# Side-chain substitutions in a nanobody directed at a DUF4258 protein

This site on a DUF4258 domain-containing protein from Bacillales mixes oily and polar chemistry. A helix presents tryptophan, valine and phenylalanine beside serine, threonine and arginine, while nearby loops offer a lysine and backbone groups. A binder must cover the hydrophobic surface without stranding the polar groups.

Target sequence: MVKNPGVKVDWSNVSDHGMQRLEQRGVSEAEVNSWVKNGKALEQNGGSKWLYVTKQGAAVVAKDGTLVTVIPAANYDANMWSTVTRLFGSK

Starting nanobody: QVQLVETGGGLVQAGGSLRLSCAASGNISGIESMGWFRQAPGKQRELVAAIFRNGDTMYADSVKGRFTISRDNTKGSVYLQMNSLKPEDTAVYYCAANVLESPGTYGAYWGRGTQVTVSS

The predicted pose of the binder on its target:
Amino acid sequence: MVKNPGVKVDWSNVSDHGMQRLEQRGVSEAEVNSWVKNGKALEQNGGSKWLYVTKQGAAVVAKDGTLVTVIPAANYDANMWSTVTRLFGSK
Amino acid sequence: QVQLVETGGGLVQAGGSLRLSCAASGNISGIESMGWFRQAPGKQRELVAAIFRNGDTMYADSVKGRFTISRDNTKGSVYLQMNSLKPEDTAVYYCAANVLESPGTYGAYWGRGTQVTVSS
């Protein structure tokens, strides 16, 4: 687990697909910003992307601020469930 | 190895309540979290509620205020109190546990599921 890498979502650069995913899942910009600000960051693809994990949801953000994926907690699969347990369950 | 058995499912009218129970057996000392997932026909399985060893909980937004997860750590049992049930809550409900199997390695275990049907 890596301390917050300083990446922020560039909302001016969010793709049409990214906006569709937010609307489809009922997830607000403020919620995503909260997950990126407060979540535990896991490095992906050699540092090109970061997975920010909270108990409420997760977001994948590229190094340049591109929002790649939004996963509300209800949509966590088995791997995400194990990740949440590892990150939050032992405290 | 951990085995999970769900009980308490059934048919209930909208607005009613049910209490699901999940009994864990085997090497329960390694359980770090337990939770409930549900899957309706034609839909993806979704997390409903979870409880961690430290007592923290999480809930899907659709069930907050209506469902309460609780546990008995000494038995590795978890319960889901479901109030104000809606037809949309109709699904097979699965108990799940994440178990620390070795340092840094977690295994996931699943029950067979119990049907909950909420009639209008």

Every structure and outcome here comes from computation, and none has been measured. Numbering is sequential along each chain rather than by an antibody scheme. Each step makes one substitution in the working design, the best nanobody so far, and is judged against it.

## 1. Asparagine 98 to tyrosine

This CDR3 substitution is predicted to diminish binding. Asn98 lies against the target's Trp81, Ser82 and Thr85 and hydrogen-bonds to Ser82. With tyrosine, no reliable binding mode emerges, perhaps because the ring is too large to fit against the helix.

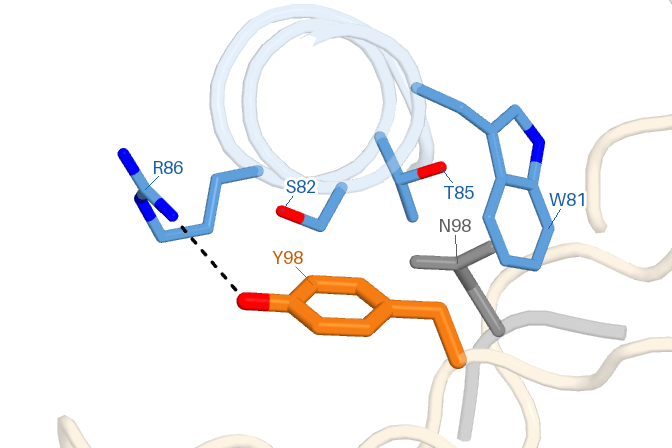
Asparagine 98 to tyrosine, with the old side chain in gray, the new one in orange, and target Trp81, Ser82, Thr85 and Arg86 in blue. In every panel, a dashed line is a polar contact in that particular model; only those that persist from model to model count as bonds in the text.

## 2. Phenylalanine 52 to leucine

Leucine at this CDR2 position is predicted to boost binding. Phe52 contacts the target's Lys55, Val84, Thr85 and Gly89, whereas Leu52 settles against Phe88 and Gly89. The binder's Met58 now reaches Val84, although its Asn54 loses contact with target Lys91. A smaller, still hydrophobic side chain may let the loop seat better. Leu52 joins the working design.

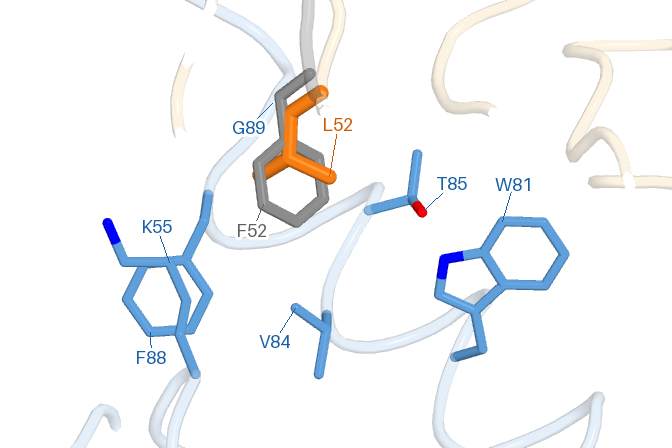
Phenylalanine 52 to leucine, with target Lys55, Trp81, Val84, Thr85, Phe88 and Gly89.

## 3. Serine 33 to threonine

Threonine here in CDR1 is predicted to destabilize the complex severely. Ser33 sits against the target's Trp81 and Thr85, hydrogen-bonding to the latter. Threonine keeps a hydroxyl, yet the variant cannot be placed with confidence, which suggests there is little room for its extra methyl group.

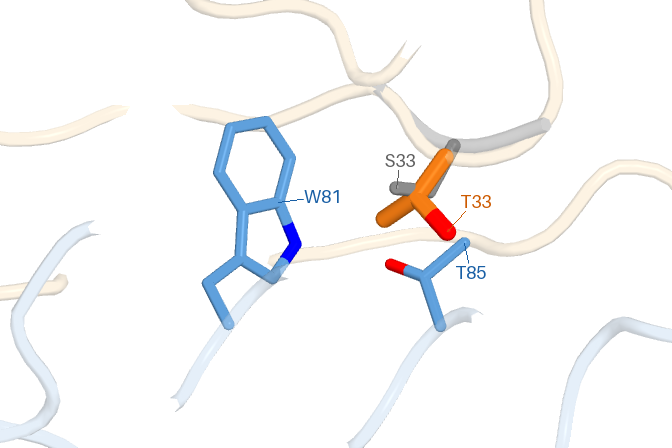
Serine 33 to threonine, overlaid on the earlier pose, with target Trp81 and Thr85.

## 4. Threonine 57 to tryptophan

A large loss of binding is predicted for this CDR2 substitution. Thr57 has no consistent contact with the target, and the variant has no dependable pose, so contacts do not explain the result. The bulky indole might disturb the loop between binder Asp56 and Met58.

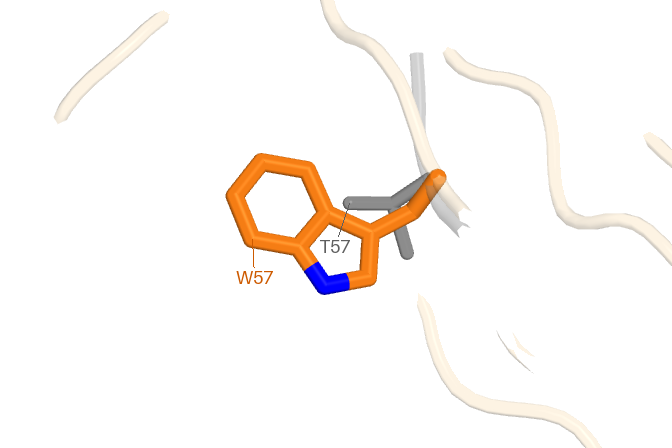
Threonine 57 to tryptophan, overlaid on the earlier pose, with no target residue near enough to be drawn.

## 5. Glycine 35 to proline

Proline at this CDR1 position is predicted to diminish binding sharply. Gly35 only grazes the target's Trp81, and the variant's placement is uncertain. Proline adds bulk and restricts the backbone, either of which could spoil the surface that receives the indole.

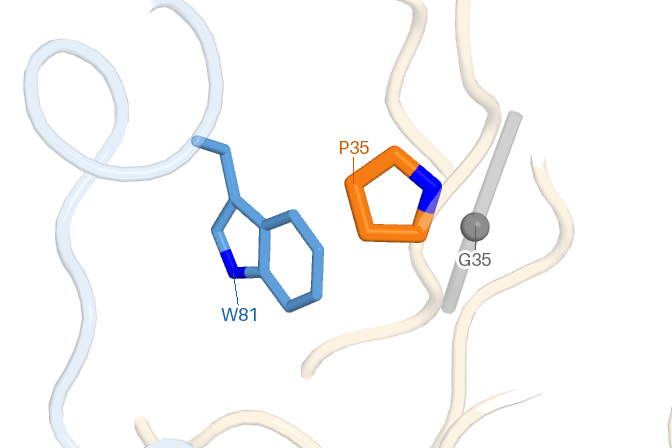
Glycine 35 to proline, with target Trp81.

## 6. Aspartate 56 to glycine

Removing this CDR2 side chain is predicted to destabilize the complex greatly. Asp56 forms a salt bridge with the target's Lys55, and with glycine no convincing pose remains. The charge pair probably helps anchor the loop.

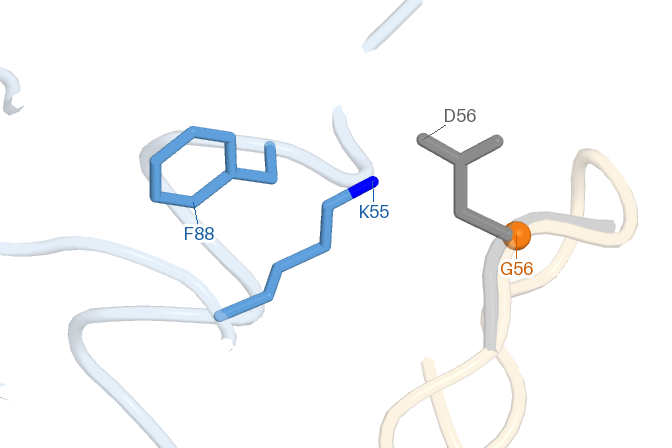
Aspartate 56 to glycine, overlaid on the earlier pose, with target Lys55 and Phe88.

## 7. Asparagine 98 to leucine

This substitution is predicted to stabilize the complex. Leu98 keeps the contacts with target Trp81, Ser82 and Thr85 but gives up the hydrogen bond to Ser82. Elsewhere, binder Ser33 switches its hydrogen bond from Thr85 to Trp81, Asn54 meets Gly89, and Tyr106 reaches Ser82. Leucine resembles asparagine in shape, so it plausibly supplies hydrophobic cover for the indole without tyrosine's bulk. It is carried forward.

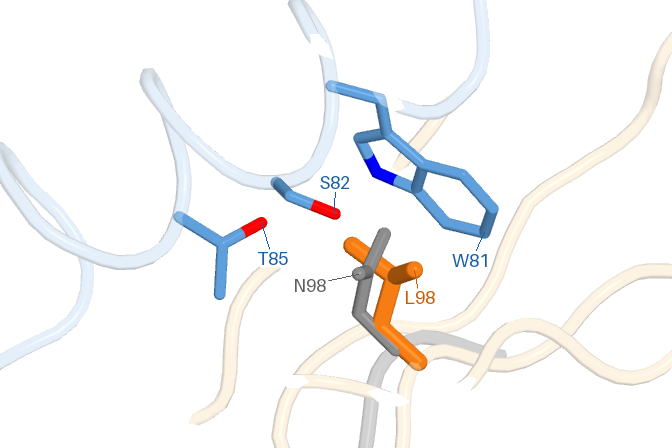
Asparagine 98 to leucine, with target Trp81, Ser82 and Thr85.

## 8. Leucine 98 to isoleucine

The isomer is predicted to diminish binding. Ile98 touches the same target residues, and binder Ser33 regains its hydrogen bond to Thr85. However, the binder's Tyr106 loses Ser82 and Thr85, and its Asn54 loses Gly89. Branching next to the backbone may unsettle the surrounding packing, so hydrophobicity alone seems insufficient. Leucine stays.

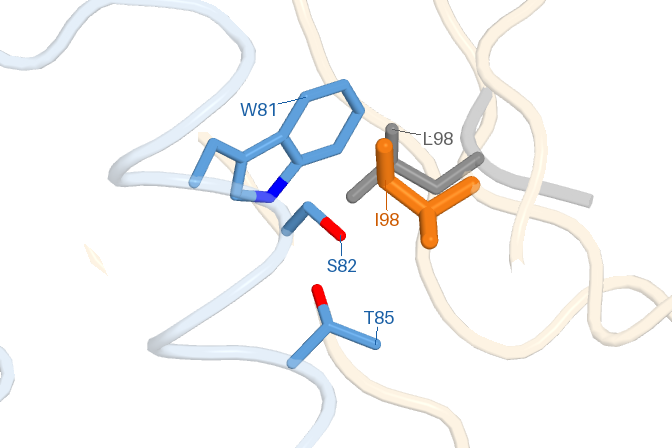
Leucine 98 to isoleucine, with target Trp81, Ser82 and Thr85.

## 9. Asparagine 54 to glutamine

Lengthening this CDR2 side chain is predicted to diminish binding markedly. Asn54 hydrogen-bonds to the backbone of target Phe88 and rests against Gly89, while Gln54 merely brushes Phe88, Gly89 and Ser90. The added methylene apparently carries the amide out of bonding position at the end of the helix.

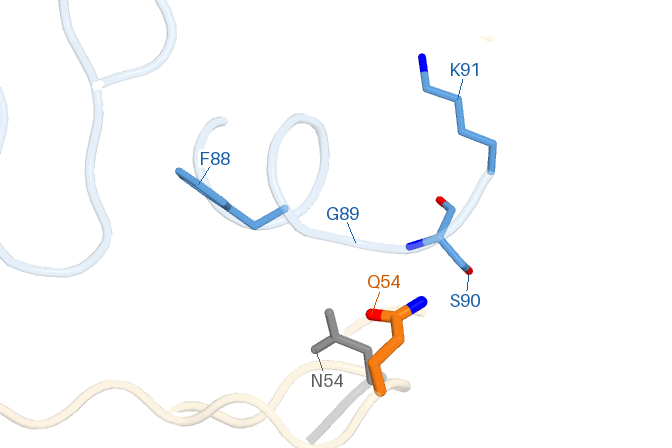
Asparagine 54 to glutamine, with target Phe88, Gly89, Ser90 and Lys91.

## 10. Glutamate 32 to leucine

The complex is predicted to be strongly destabilized by leucine at this CDR1 position. Both side chains make only glancing contact with target Thr85, though the binder's Tyr106 loses its packing against that residue. Leucine sheds a charge without gaining hydrophobic contact, but the contacts hardly explain so large an effect.

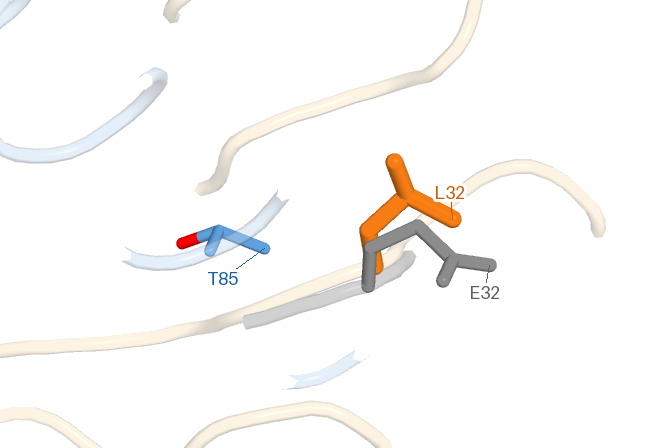
Glutamate 32 to leucine, with target Thr85.

## 11. Glycine 35 to tyrosine

Tyrosine is predicted to diminish binding greatly. The light contact between Gly35 and target Trp81 gives way to a complex with no trustworthy arrangement. An aromatic ring could in principle stack with the indole, but here it more likely competes for the same space.

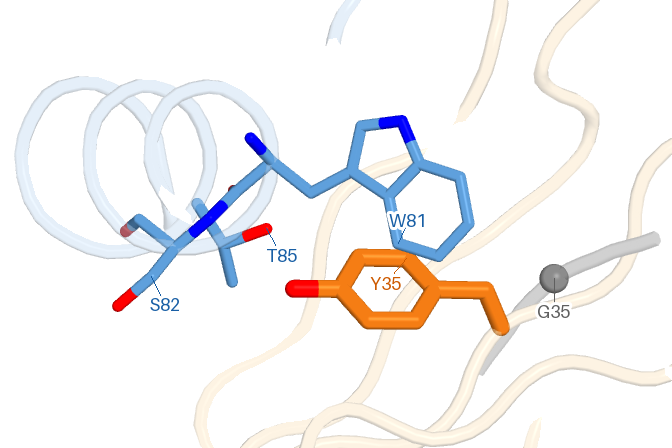
Glycine 35 to tyrosine, with target Trp81, Ser82 and Thr85.

## 12. Glycine 35 to glutamate

This substitution is predicted to destabilize the complex severely, and again no reliable pose is found. Glutamate would bring a charge to the hydrophobic surface around target Trp81. Since proline and tyrosine also fare poorly, the simplest inference is that glycine's value lies in leaving room.

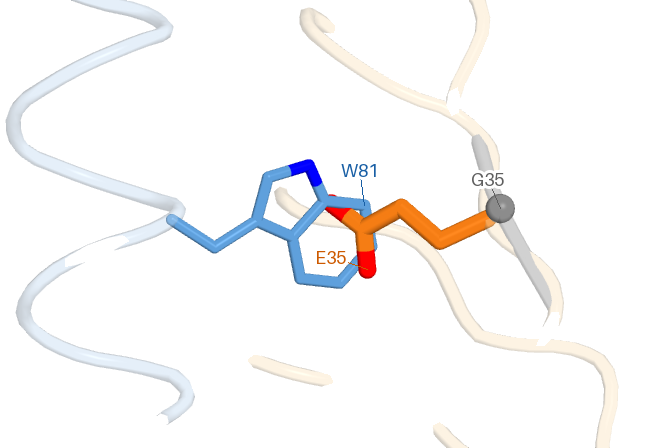
Glycine 35 to glutamate, overlaid on the earlier pose, with target Trp81.

## 13. Alanine 108 to methionine

Methionine at this CDR3 position is predicted to diminish binding substantially. Ala108 just skims target Ala78, whereas Met108 presses against both Ala78 and Trp81. Meanwhile, binder Ser33 trades its hydrogen bond to Trp81 for one to Thr85. The added contact may come at the cost of nudging the indole out of its preferred seat.

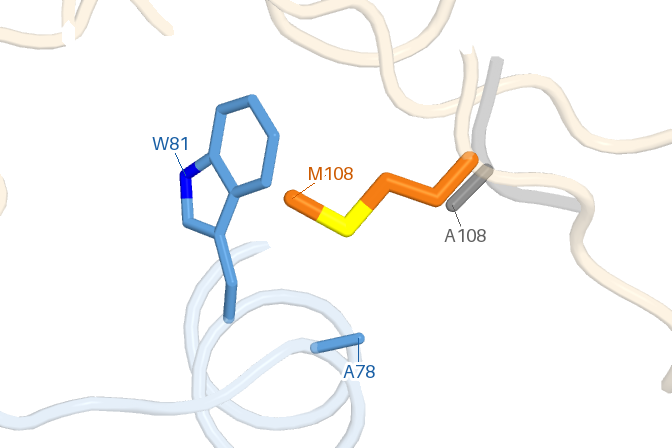
Alanine 108 to methionine, with target Ala78 and Trp81.

## 14. Leucine 52 to asparagine

A steep drop in binding is predicted. Leu52 now lies against the target's Thr85, Phe88 and Gly89, but the variant adopts a different pose in which Asn52 meets Trp81. Because the two side chains are similar in size, the loss of hydrophobic character is the likely cause.

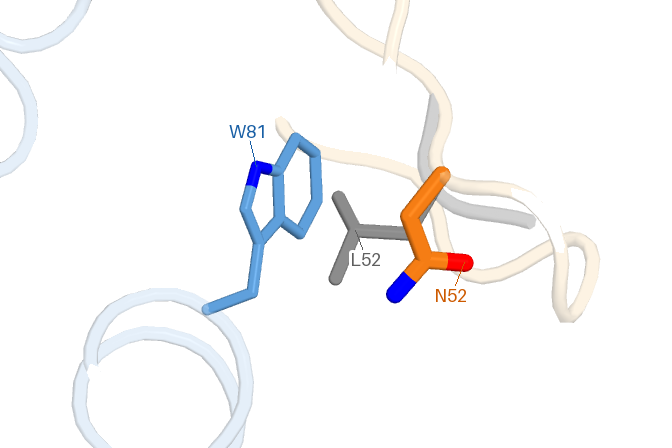
Leucine 52 to asparagine, with the old binder overlaid on the new pose and target Trp81 drawn.

## 15. Alanine 97 to valine

Valine at the base of CDR3 is predicted to boost binding. Like alanine, it has only marginal contact with target Trp81. Binder Ser33 now hydrogen-bonds to Thr85 as well as Trp81, while Leu52 and Asn54 lose contact with target Gly89. The benefit is probably indirect, perhaps through firmer support of the segment bearing Leu98. Val97 enters the working design.

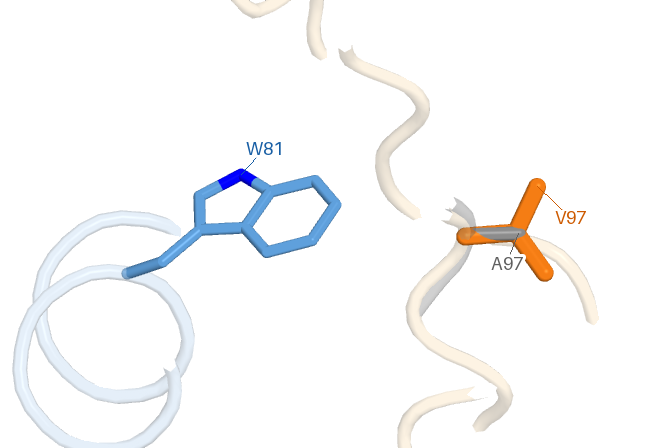
Alanine 97 to valine, with target Trp81.

## 16. Arginine 53 to lysine

Predicted binding is essentially unchanged by this CDR2 substitution. Neither side chain engages the target consistently, and both carry a positive charge. Binder Leu52 recovers its contact with target Gly89 to no evident advantage, and Arg53 is kept.

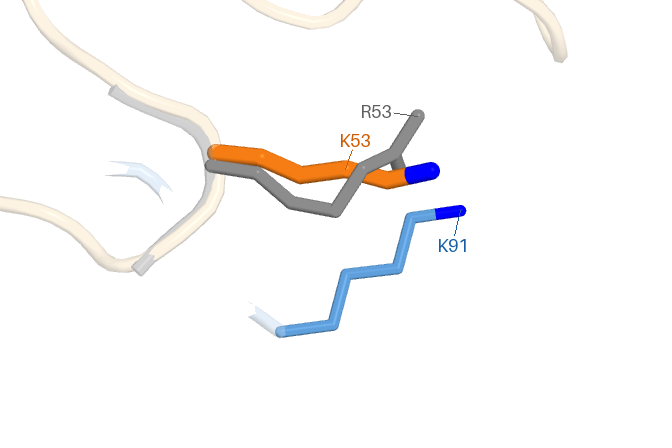
Arginine 53 to lysine, with target Lys91.

## 17. Glutamate 32 to glutamine

Neutralizing this side chain is predicted to destabilize the complex. Gln32, like Glu32, only brushes target Thr85, and binder Leu52 regains Gly89, so contacts do not account for the loss. Together with the leucine result, this hints that the negative charge is useful, although no salt bridge is seen.

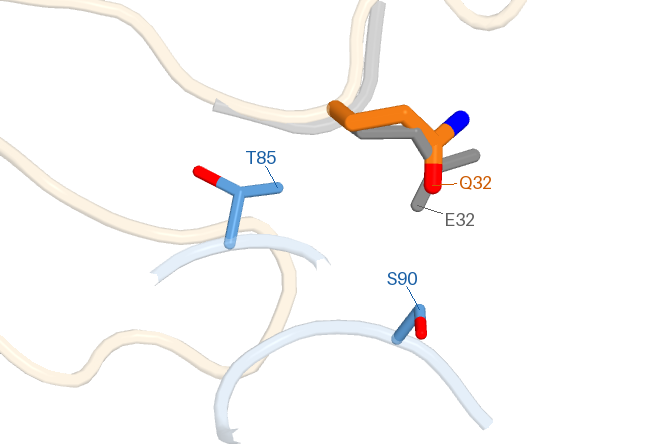
Glutamate 32 to glutamine, with target Thr85 and Ser90.

## 18. Aspartate 56 to glycine

Repeated with Leu98 and Val97 in place, this substitution is again predicted to diminish binding sharply. Asp56 both leans on target Lys55 and pairs with its charge, whereas glycine scarcely reaches it. The binder's Leu47 also loses contact with target Ala73. The intervening gains evidently do not make the aspartate dispensable.

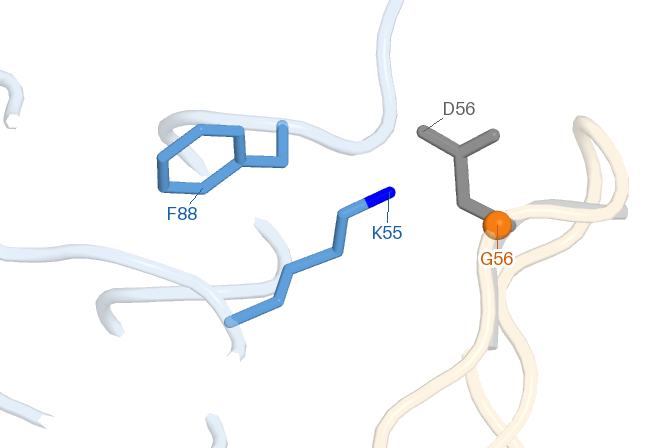
Aspartate 56 to glycine, with target Lys55 and Phe88.

## 19. Proline 103 to serine

Serine at this CDR3 position is predicted to leave the complex about as stable as before. Neither residue makes lasting contact with the target, which may explain the tolerance. Binder Leu52 again picks up target Gly89 without clear benefit, and Pro103 remains.

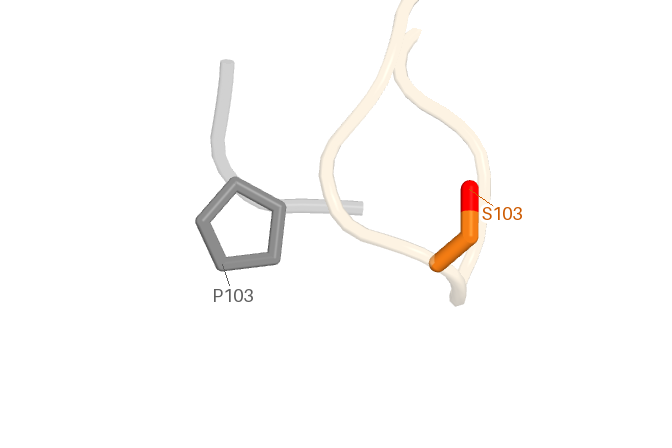
Proline 103 to serine, with the old binder overlaid on the new pose and no target residue near enough to be drawn.

## The resulting design

The best design combines phenylalanine 52 to leucine, asparagine 98 to leucine and alanine 97 to valine. It is predicted to bind far better than the starting nanobody, with moderate confidence in the modelled interface.

Final nanobody: QVQLVETGGGLVQAGGSLRLSCAASGNISGIESMGWFRQAPGKQRELVAAILRNGDTMYADSVKGRFTISRDNTKGSVYLQMNSLKPEDTAVYYCAVLVLESPGTYGAYWGRGTQVTVSS

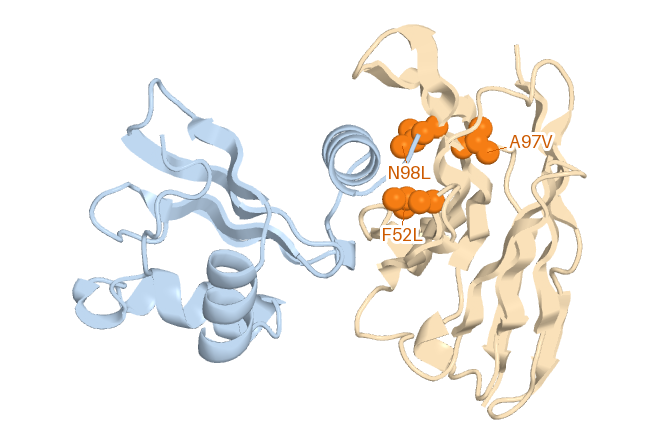
The whole final complex, with the target in pale blue, the binder in pale orange, and side chains that differ from the start as orange spheres.

## What the predictions favor

The interface centers on the target's Trp81, which is surrounded by binder Ser33, Phe37, Ala50, Ala96 and Leu98. The predictions favor leucine at binder position 98, glycine at 35, alanine at 108 and valine in a supporting role at 97. Farther along the helix, target Phe88 is best met by leucine at binder position 52.

The favored polar contacts use short side chains. Binder Ser33 bonds to Trp81 and Thr85, Asn54 to the Phe88 backbone, and Asp56 to Lys55. Glutamate is preferred at binder position 32, for reasons that remain unclear.

Other contributions are untested by substitution. Binder Tyr106 covers Ser82, Thr85 and Arg86, Met58 spans Lys55, Tyr76 and Val84, and Leu47 makes a backbone hydrogen bond with Ala74. Binder Asp61 remains near the similarly charged target Glu31, a possible repulsion.

The predictions argue against crowding Trp81, branching near the backbone at binder positions 33 and 98, placing a polar amide at 52, lengthening 54, putting a bulky ring at 57, or removing the carboxylates at 32 and 56. On this surface, they favor a close fit in shape and chemistry over added bulk.